# Side-chain swaps in an antibody against a bacterial ferredoxin

This site on a ferredoxin from Gammaproteobacteria posed a problem of mixed chemistry. Small alanine, serine and cysteine side chains offered little to grip, while charged groups and exposed backbone nearby needed either polar partners or water. The binder, an antibody Fv, had to cover this surface across a helix, a strand and adjoining loops.

Target sequence: MAEFYVEINAQANGDHLVHNAACSLLPAKDGIRYLGSIASCASAVKKAAESFRQVNGCPQCATSCHIA

Starting design: VH: EVQLVESGGGLVQPDGSLRLSCAVSGYSIISDYFMNWIRQTPGKGLEWVASVYEGDETDYNPSVKGRITISRDGSKNTFYLQMNSLRAEDTAVYYCAKLRVGKSGFYFDVWGQGTLVTVSS VL: DIQLTQSPSSLSASVGDRVTITCRASKSVSEIYVNYLNWYQQKPGRAPKLLIYAASRLQSGVPSRFSGSGSGTDFTLTISSLQPEDFATYYCQQADIEPYTFGQGTKVEIK

Computed backbone of the complex, before any changes:
Amino acid sequence: MAEFYVEINAQANGDHLVHNAACSLLPAKDGIRYLGSIASCASAVKKAAESFRQVNGCPQCATSCHIA
Amino acid sequence: EVQLVESGGGLVQPDGSLRLSCAVSGYSIISDYFMNWIRQTPGKGLEWVASVYEGDETDYNPSVKGRITISRDGSKNTFYLQMNSLRAEDTAVYYCAKLRVGKSGFYFDVWGQGTLVTVSS
Amino acid sequence: DIQLTQSPSSLSASVGDRVTITCRASKSVSEIYVNYLNWYQQKPGRAPKLLIYAASRLQSGVPSRFSGSGSGTDFTLTISSLQPEDFATYYCQQADIEPYTFGQGTKVEIK
């Protein structure tokens, strides 16, 4: 289980990125939304999709859930 | 290019055991992987069997839970499906398939060629 | 578990025909922003190949004659002008809730 967050603001390409709590690219607290304690980035991305139309894993901390 | 090659299928008697392999080329499975086994029975179509995620978290179809174990060996770049207490309904072509996640996608994008398991007395 | 029922189970059509295949889920496979319903094509002796994901998004390299639509429990795959290479079996698949499930398949034959 890991703690996951999603960026509230989209990247230039429209992606709202999903990070784990230890990610060095994790934005400041007011730019992210807590998703929960979750087993994998696959489940975290599905959870984030409840809030945003286009979600992707962070290319650094959620590479398994990232499509370039 | 990612490629998946299954092996280890064959004829096995009821209540027997078999281990299937899924050899991966084109990327390393040490850190980033979502591997699945999906089987296809003649006449019944496709059935998801098991997943292994990063961190070695596993999920199983309830129909096979307790008899089947998915695992990986990063040093061999290979995933495994250990099948025990085999029954006639386990007769199928077994595929390994890589789940692709991202950009609102959640689908099996790369499949192996399949390996046939036949359970008969 | 979510059952997916495809209609028809088989069909015969001529090259150039418009073909429509439906998939009905026993429970919704839609979340607020994403439909977790995929379509695969399988030719004899081959593994399935992804055509459509998220109900309506065309996978890279798939011809534009393929399209998908629907939400909730009712989904449609359409082939706008059937080609000889489209002779295959088509499966819908839901990825919303484990166990992930597939429809029983629709076999498309050349008349």

All structures and binding effects here were computed rather than measured, and may be mistaken. Numbering is sequential along each chain. Antibody residues are marked heavy or light, and unmarked residues belong to the target.

## Heavy D32S

The first design, heavy D32S, was predicted to bind worse than the start. The aspartate in CDR-H1 had only grazed target S64, and with serine the complex could not be placed reliably. So faint a contact did not explain the loss.

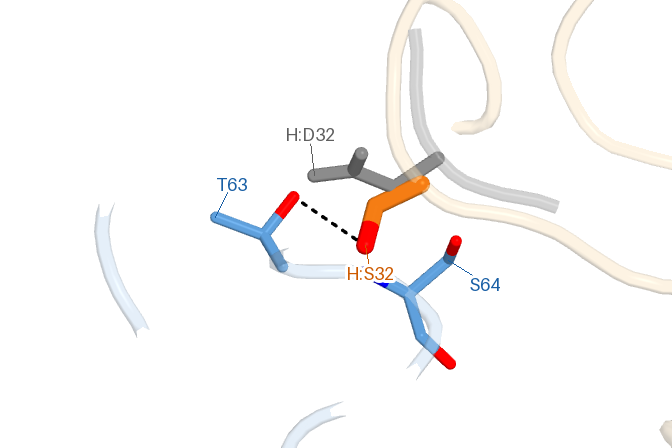
Heavy D32S near target T63 and S64, with the old side chain gray, the new one orange and the target's residues blue. Here and below, any dashes link polar atoms that lie close in one sampled model; the text goes by what most predictions agree on, which may be fewer bonds.

## Light Y33F, Y36G and Y100T

Combining light Y33F, Y36G and Y100T was strongly disfavored by the calculation. In CDR-L1, light Y33 had lain against target E50, S51, F52 and R53, and light Y36 against K46, which light Y100 in CDR-L3 just brushed. The swaps removed a hydroxyl and two rings, leaving no dependable binding geometry. Lost cover around K46 was a plausible cause, though no swap could be singled out.

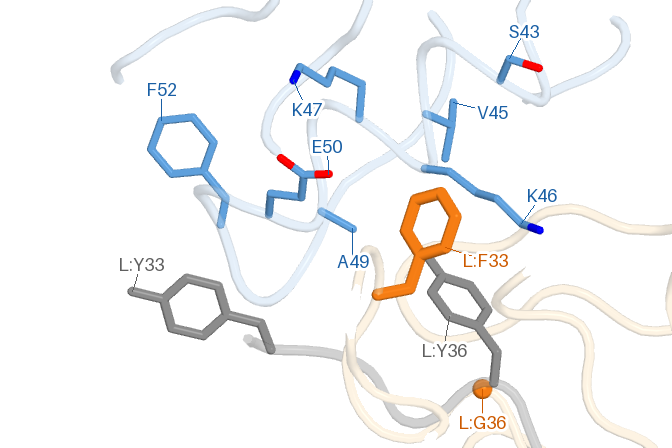
Light Y33F and Y36G laid onto the earlier design's pose, near target K46, A49, E50 and F52.

## Heavy F34N

Heavy F34N was predicted to bind much worse. The CDR-H1 phenylalanine had covered target A42, S64 and C65, bridging the helix and a loop. The asparagine variant had no trustworthy pose. A small polar amide was probably a poor substitute for a broad nonpolar ring over these short side chains.

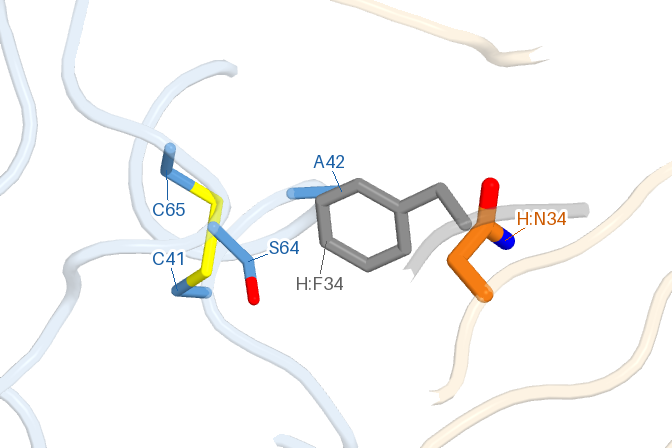
Heavy F34N laid onto the earlier design's pose, near target C41, A42, S64 and C65.

## Light Y36E

The calculation heavily disfavored light Y36E. The tyrosine had rested against target K46, and although glutamate could in principle pair with lysine, no convincing complex emerged. This suggested that a ring against the lysine was worth more here than an opposite charge.

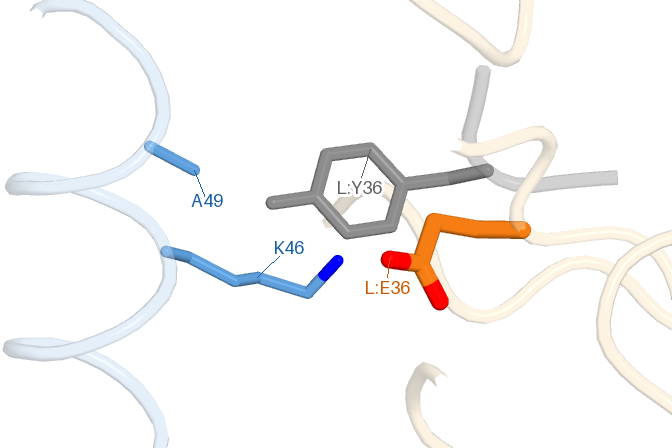
Light Y36E beside target K46 and A49.

## Heavy D32H

Heavy D32H was also predicted to bind worse. Histidine replaced the aspartate at the fringe of target S64, and the placement became uncertain. Since both a smaller and a larger residue had lost ground, the carboxylate itself may have mattered, though the contacts did not show how.

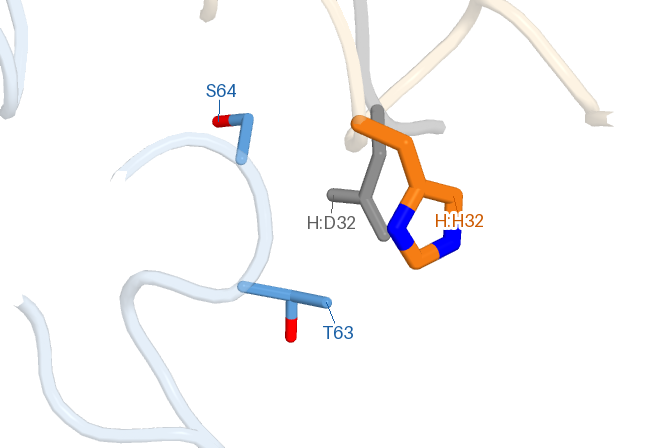
Heavy D32H near target T63 and S64.

## Heavy V101L and S104Q with light Y33F

The design with heavy V101L, heavy S104Q and light Y33F was predicted to bind far worse. In CDR-H3, heavy V101 had sat against target A42 and C65, while heavy S104 hydrogen-bonded to the backbone of R53 and V55. Light Y33 had covered E50 through R53. The larger CDR-H3 side chains may have crowded the interface, but without a reliable model their effect could not be separated from that of the missing hydroxyl.

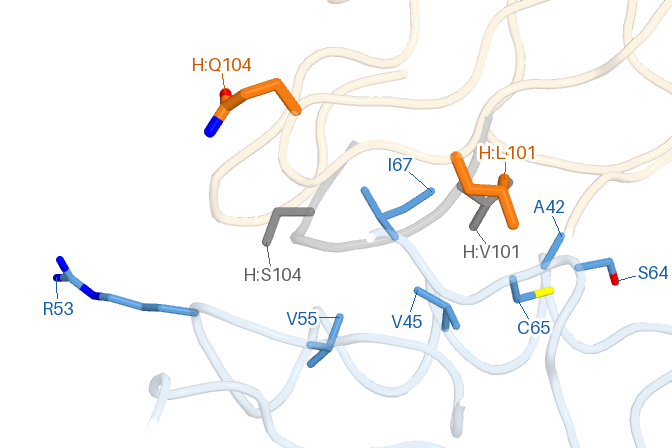
Heavy V101L and S104Q near target A42, R53, V55 and C65.

## Heavy E54D, E57F and G105Q

Together, heavy E54D, E57F and G105Q were predicted to bind much better. In CDR-H2, the shorter heavy D54 kept the glutamate's contact with target S40 and its hydrogen bond to the C41 backbone, and also nestled against C41. Heavy F57 rested on A39, which the glutamate had hardly reached. In CDR-H3, heavy Q105 met I67, where glycine had made no lasting contact.

Heavy K103 also gained contact with target N56, while heavy S104 lost its hydrogen bonds to R53 and V55. Broader packing apparently outweighed those bonds, although the credit belonged to the swaps as a group. All three were carried forward in the best design so far.

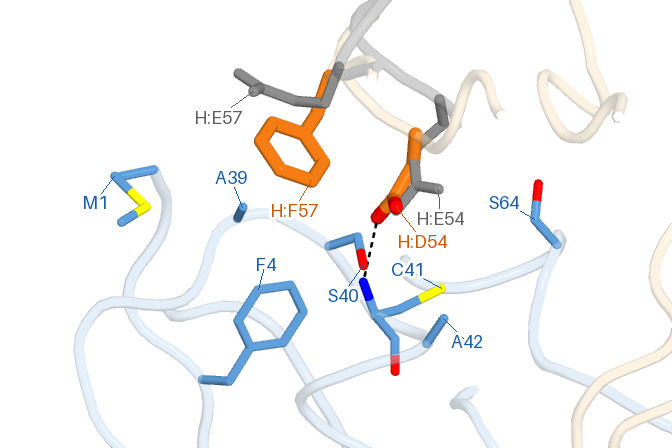
Heavy E54D and E57F near target A39, S40, C41 and A42.

## Heavy Y53I and F106L with light A95S

Adding heavy Y53I, heavy F106L and light A95S was strongly disfavored by the calculation. Heavy Y53 in CDR-H2 had touched target S40 and A42, and heavy F106 in CDR-H3 had spanned A42 and K46. Their replacements kept only S40 and K46, respectively, while light S95 retained the backbone hydrogen bond to K46. Nearby contacts shifted too, with heavy D54 losing its packing against S40. Uncovering A42 was a likely contributor.

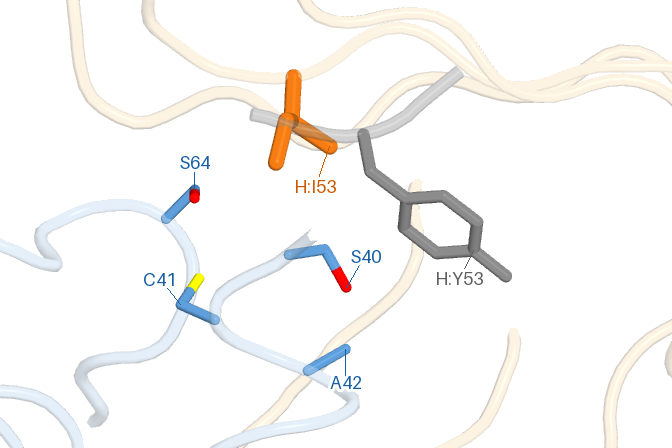
Heavy Y53I near target S40, C41, A42 and S64.

## Light E31K

Light E31K was favored by the calculation and was kept in the best design so far. Neither residue at this CDR-L1 position held a steady contact with the target, so no salt bridge accounted for the gain. The glutamate had, however, been close to target E50 in the starting model, and reversing its charge may have eased repulsion at a distance.

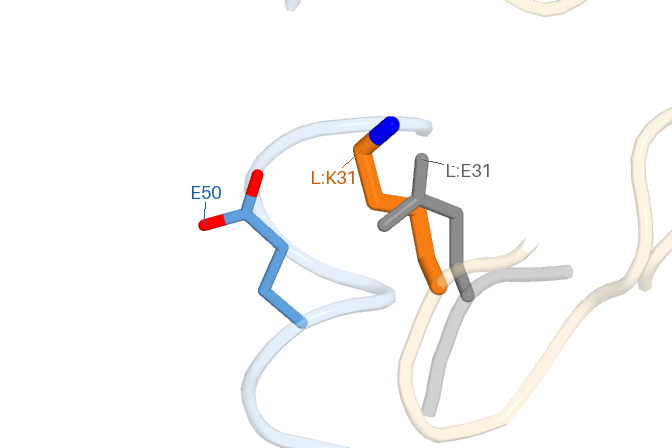
Light E31K near target E50.

## Heavy R100M and Q105M with light D96F

Heavy R100M, heavy Q105M and light D96F together were predicted to bind worse. Heavy M100 stayed against target I67 as the arginine had, but heavy M105 made only glancing contact where glutamine had packed. Light F96 preserved the backbone hydrogen bond to K46. Elsewhere, heavy V101 lost V45 and several hydrogen bonds rearranged. Greater hydrophobicity thus brought no net benefit, and removing a negative charge near K46 may have added to the cost.

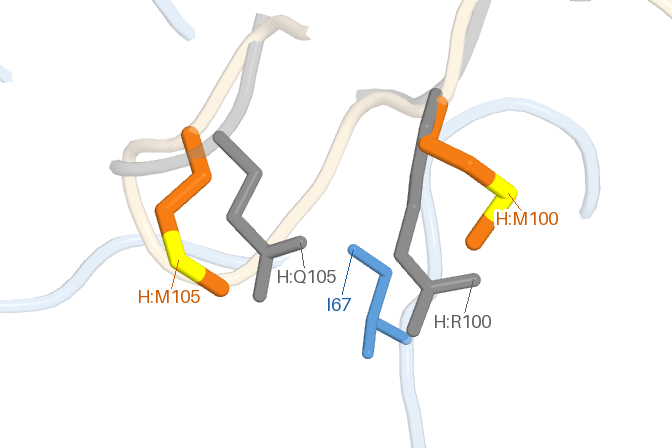
Heavy R100M and Q105M beside target I67.

## Heavy F106V

On its own, heavy F106V was predicted to bind far worse. Valine kept the contact with target K46 but fell short of A42, as leucine had. Heavy Y53 also lost A42, and heavy D54 no longer packed against S40 and C41, while light K31 came against A49 and E50. The smaller side chain seemed to let the antibody shift along the helix.

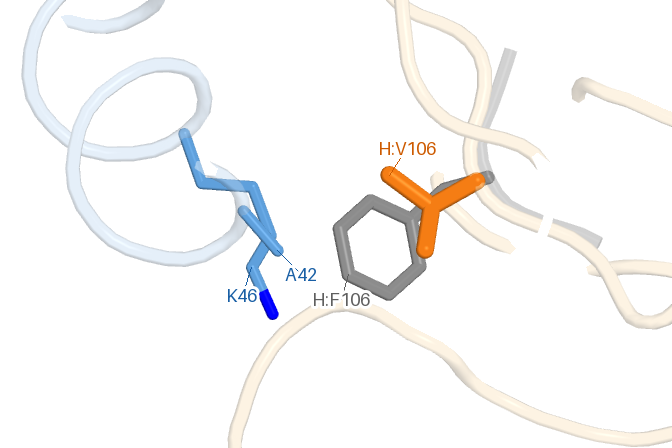
Heavy F106V beside target A42 and K46.

## Heavy F34S, V101F and K103G

The calculation strongly disfavored heavy F34S, V101F and K103G as a set, and gave no reliable pose. Heavy F34 and V101 had shared the patch at target A42 and C65. Heavy K103 had formed a salt bridge with D15, paired backbone to backbone with V55, and lain against N56 and I67. Glycine could offer neither that charge nor that packing, but the altered shapes over A42 could equally have been responsible.

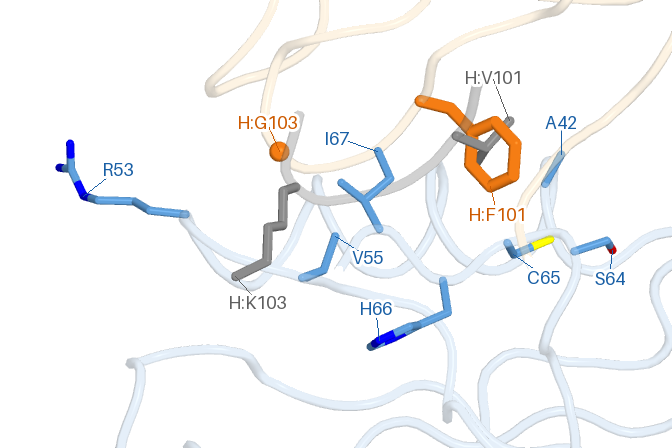
Heavy V101F and K103G near target A42, V55, C65 and I67.

## Heavy D54N and G102W with light Y100Q

Heavy D54N, heavy G102W and light Y100Q were predicted to make binding much worse. Heavy D54 had hydrogen-bonded to the backbone of target C41, heavy G102 had skimmed V55, N56, C65 and I67, and light Y100 had grazed K46. The new arrangement was uncertain. Tryptophan may not have fitted the glycine's space, and a neutral amide may have weakened the C41 bond, but neither swap was tested alone.

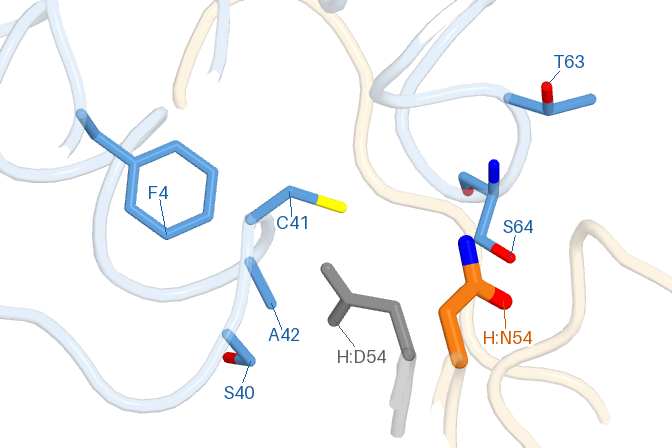
Heavy D54N laid onto the earlier design's pose, near target S40, C41 and A42.

## Heavy F34Y, V101S and K103T

The design with heavy F34Y, V101S and K103T was predicted to bind far worse. It put hydroxyls in place of nonpolar surface that had faced target A42, V45 and C65, and removed the lysine paired with D15. No credible complex remained. Either the added polarity or the missing charge could have accounted for this.

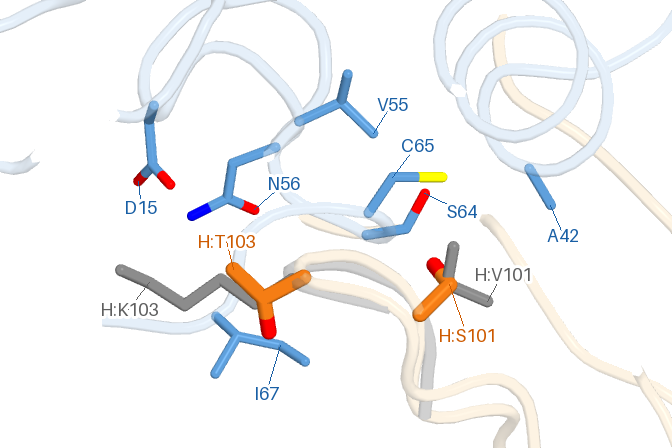
Heavy K103T and V101S near target D15, A42, V55 and C65.

## Heavy F106W

Heavy F106W was heavily disfavored by the calculation. Tryptophan touched target A42 and K46 just as phenylalanine had, so these contacts did not explain the result. With smaller residues also faring poorly, the position appeared to need a particular size and shape.

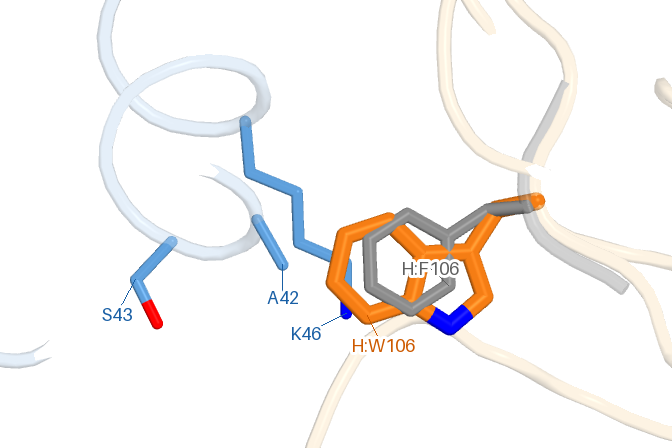
Heavy F106W beside target A42, S43 and K46.

## The final design

The best design overall carried heavy E54D, E57F and G105Q with light E31K. It was predicted to bind far better than the start, and its interface was modelled with confidence.

Final design: VH: EVQLVESGGGLVQPDGSLRLSCAVSGYSIISDYFMNWIRQTPGKGLEWVASVYDGDFTDYNPSVKGRITISRDGSKNTFYLQMNSLRAEDTAVYYCAKLRVGKSQFYFDVWGQGTLVTVSS VL: DIQLTQSPSSLSASVGDRVTITCRASKSVSKIYVNYLNWYQQKPGRAPKLLIYAASRLQSGVPSRFSGSGSGTDFTLTISSLQPEDFATYYCQQADIEPYTFGQGTKVEIK

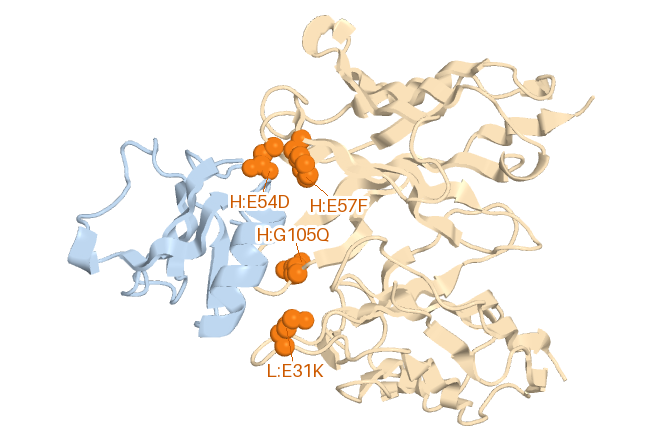
The final complex, with the target pale blue, the binder pale orange and side chains that differ from the start as orange spheres.

## What the predictions favored

The predictions favored closely fitted cover over target A42 and its neighbours, supplied by phenylalanines at heavy 34 and 106 alongside heavy Y53 and V101. At target K46 they favored a ring at light 36, with backbone hydrogen bonds from light 95 and 96. Light Y33 covered the end of the helix, and lysine was preferred to glutamate at light 31, near E50.

Around this core, the preferred design had aspartate at heavy 32 by target S64, a short acid at heavy 54 by C41, a ring at heavy 57 on A39, lysine at heavy 103 for D15, and long polar side chains at heavy 100 and 105 against I67. Apart from heavy 32, these preferences rested on combined swaps. The clearest things to avoid were resizing heavy F106, putting a small polar residue at heavy 34, exchanging light Y36 for an acid, and replacing heavy D32 with serine or histidine.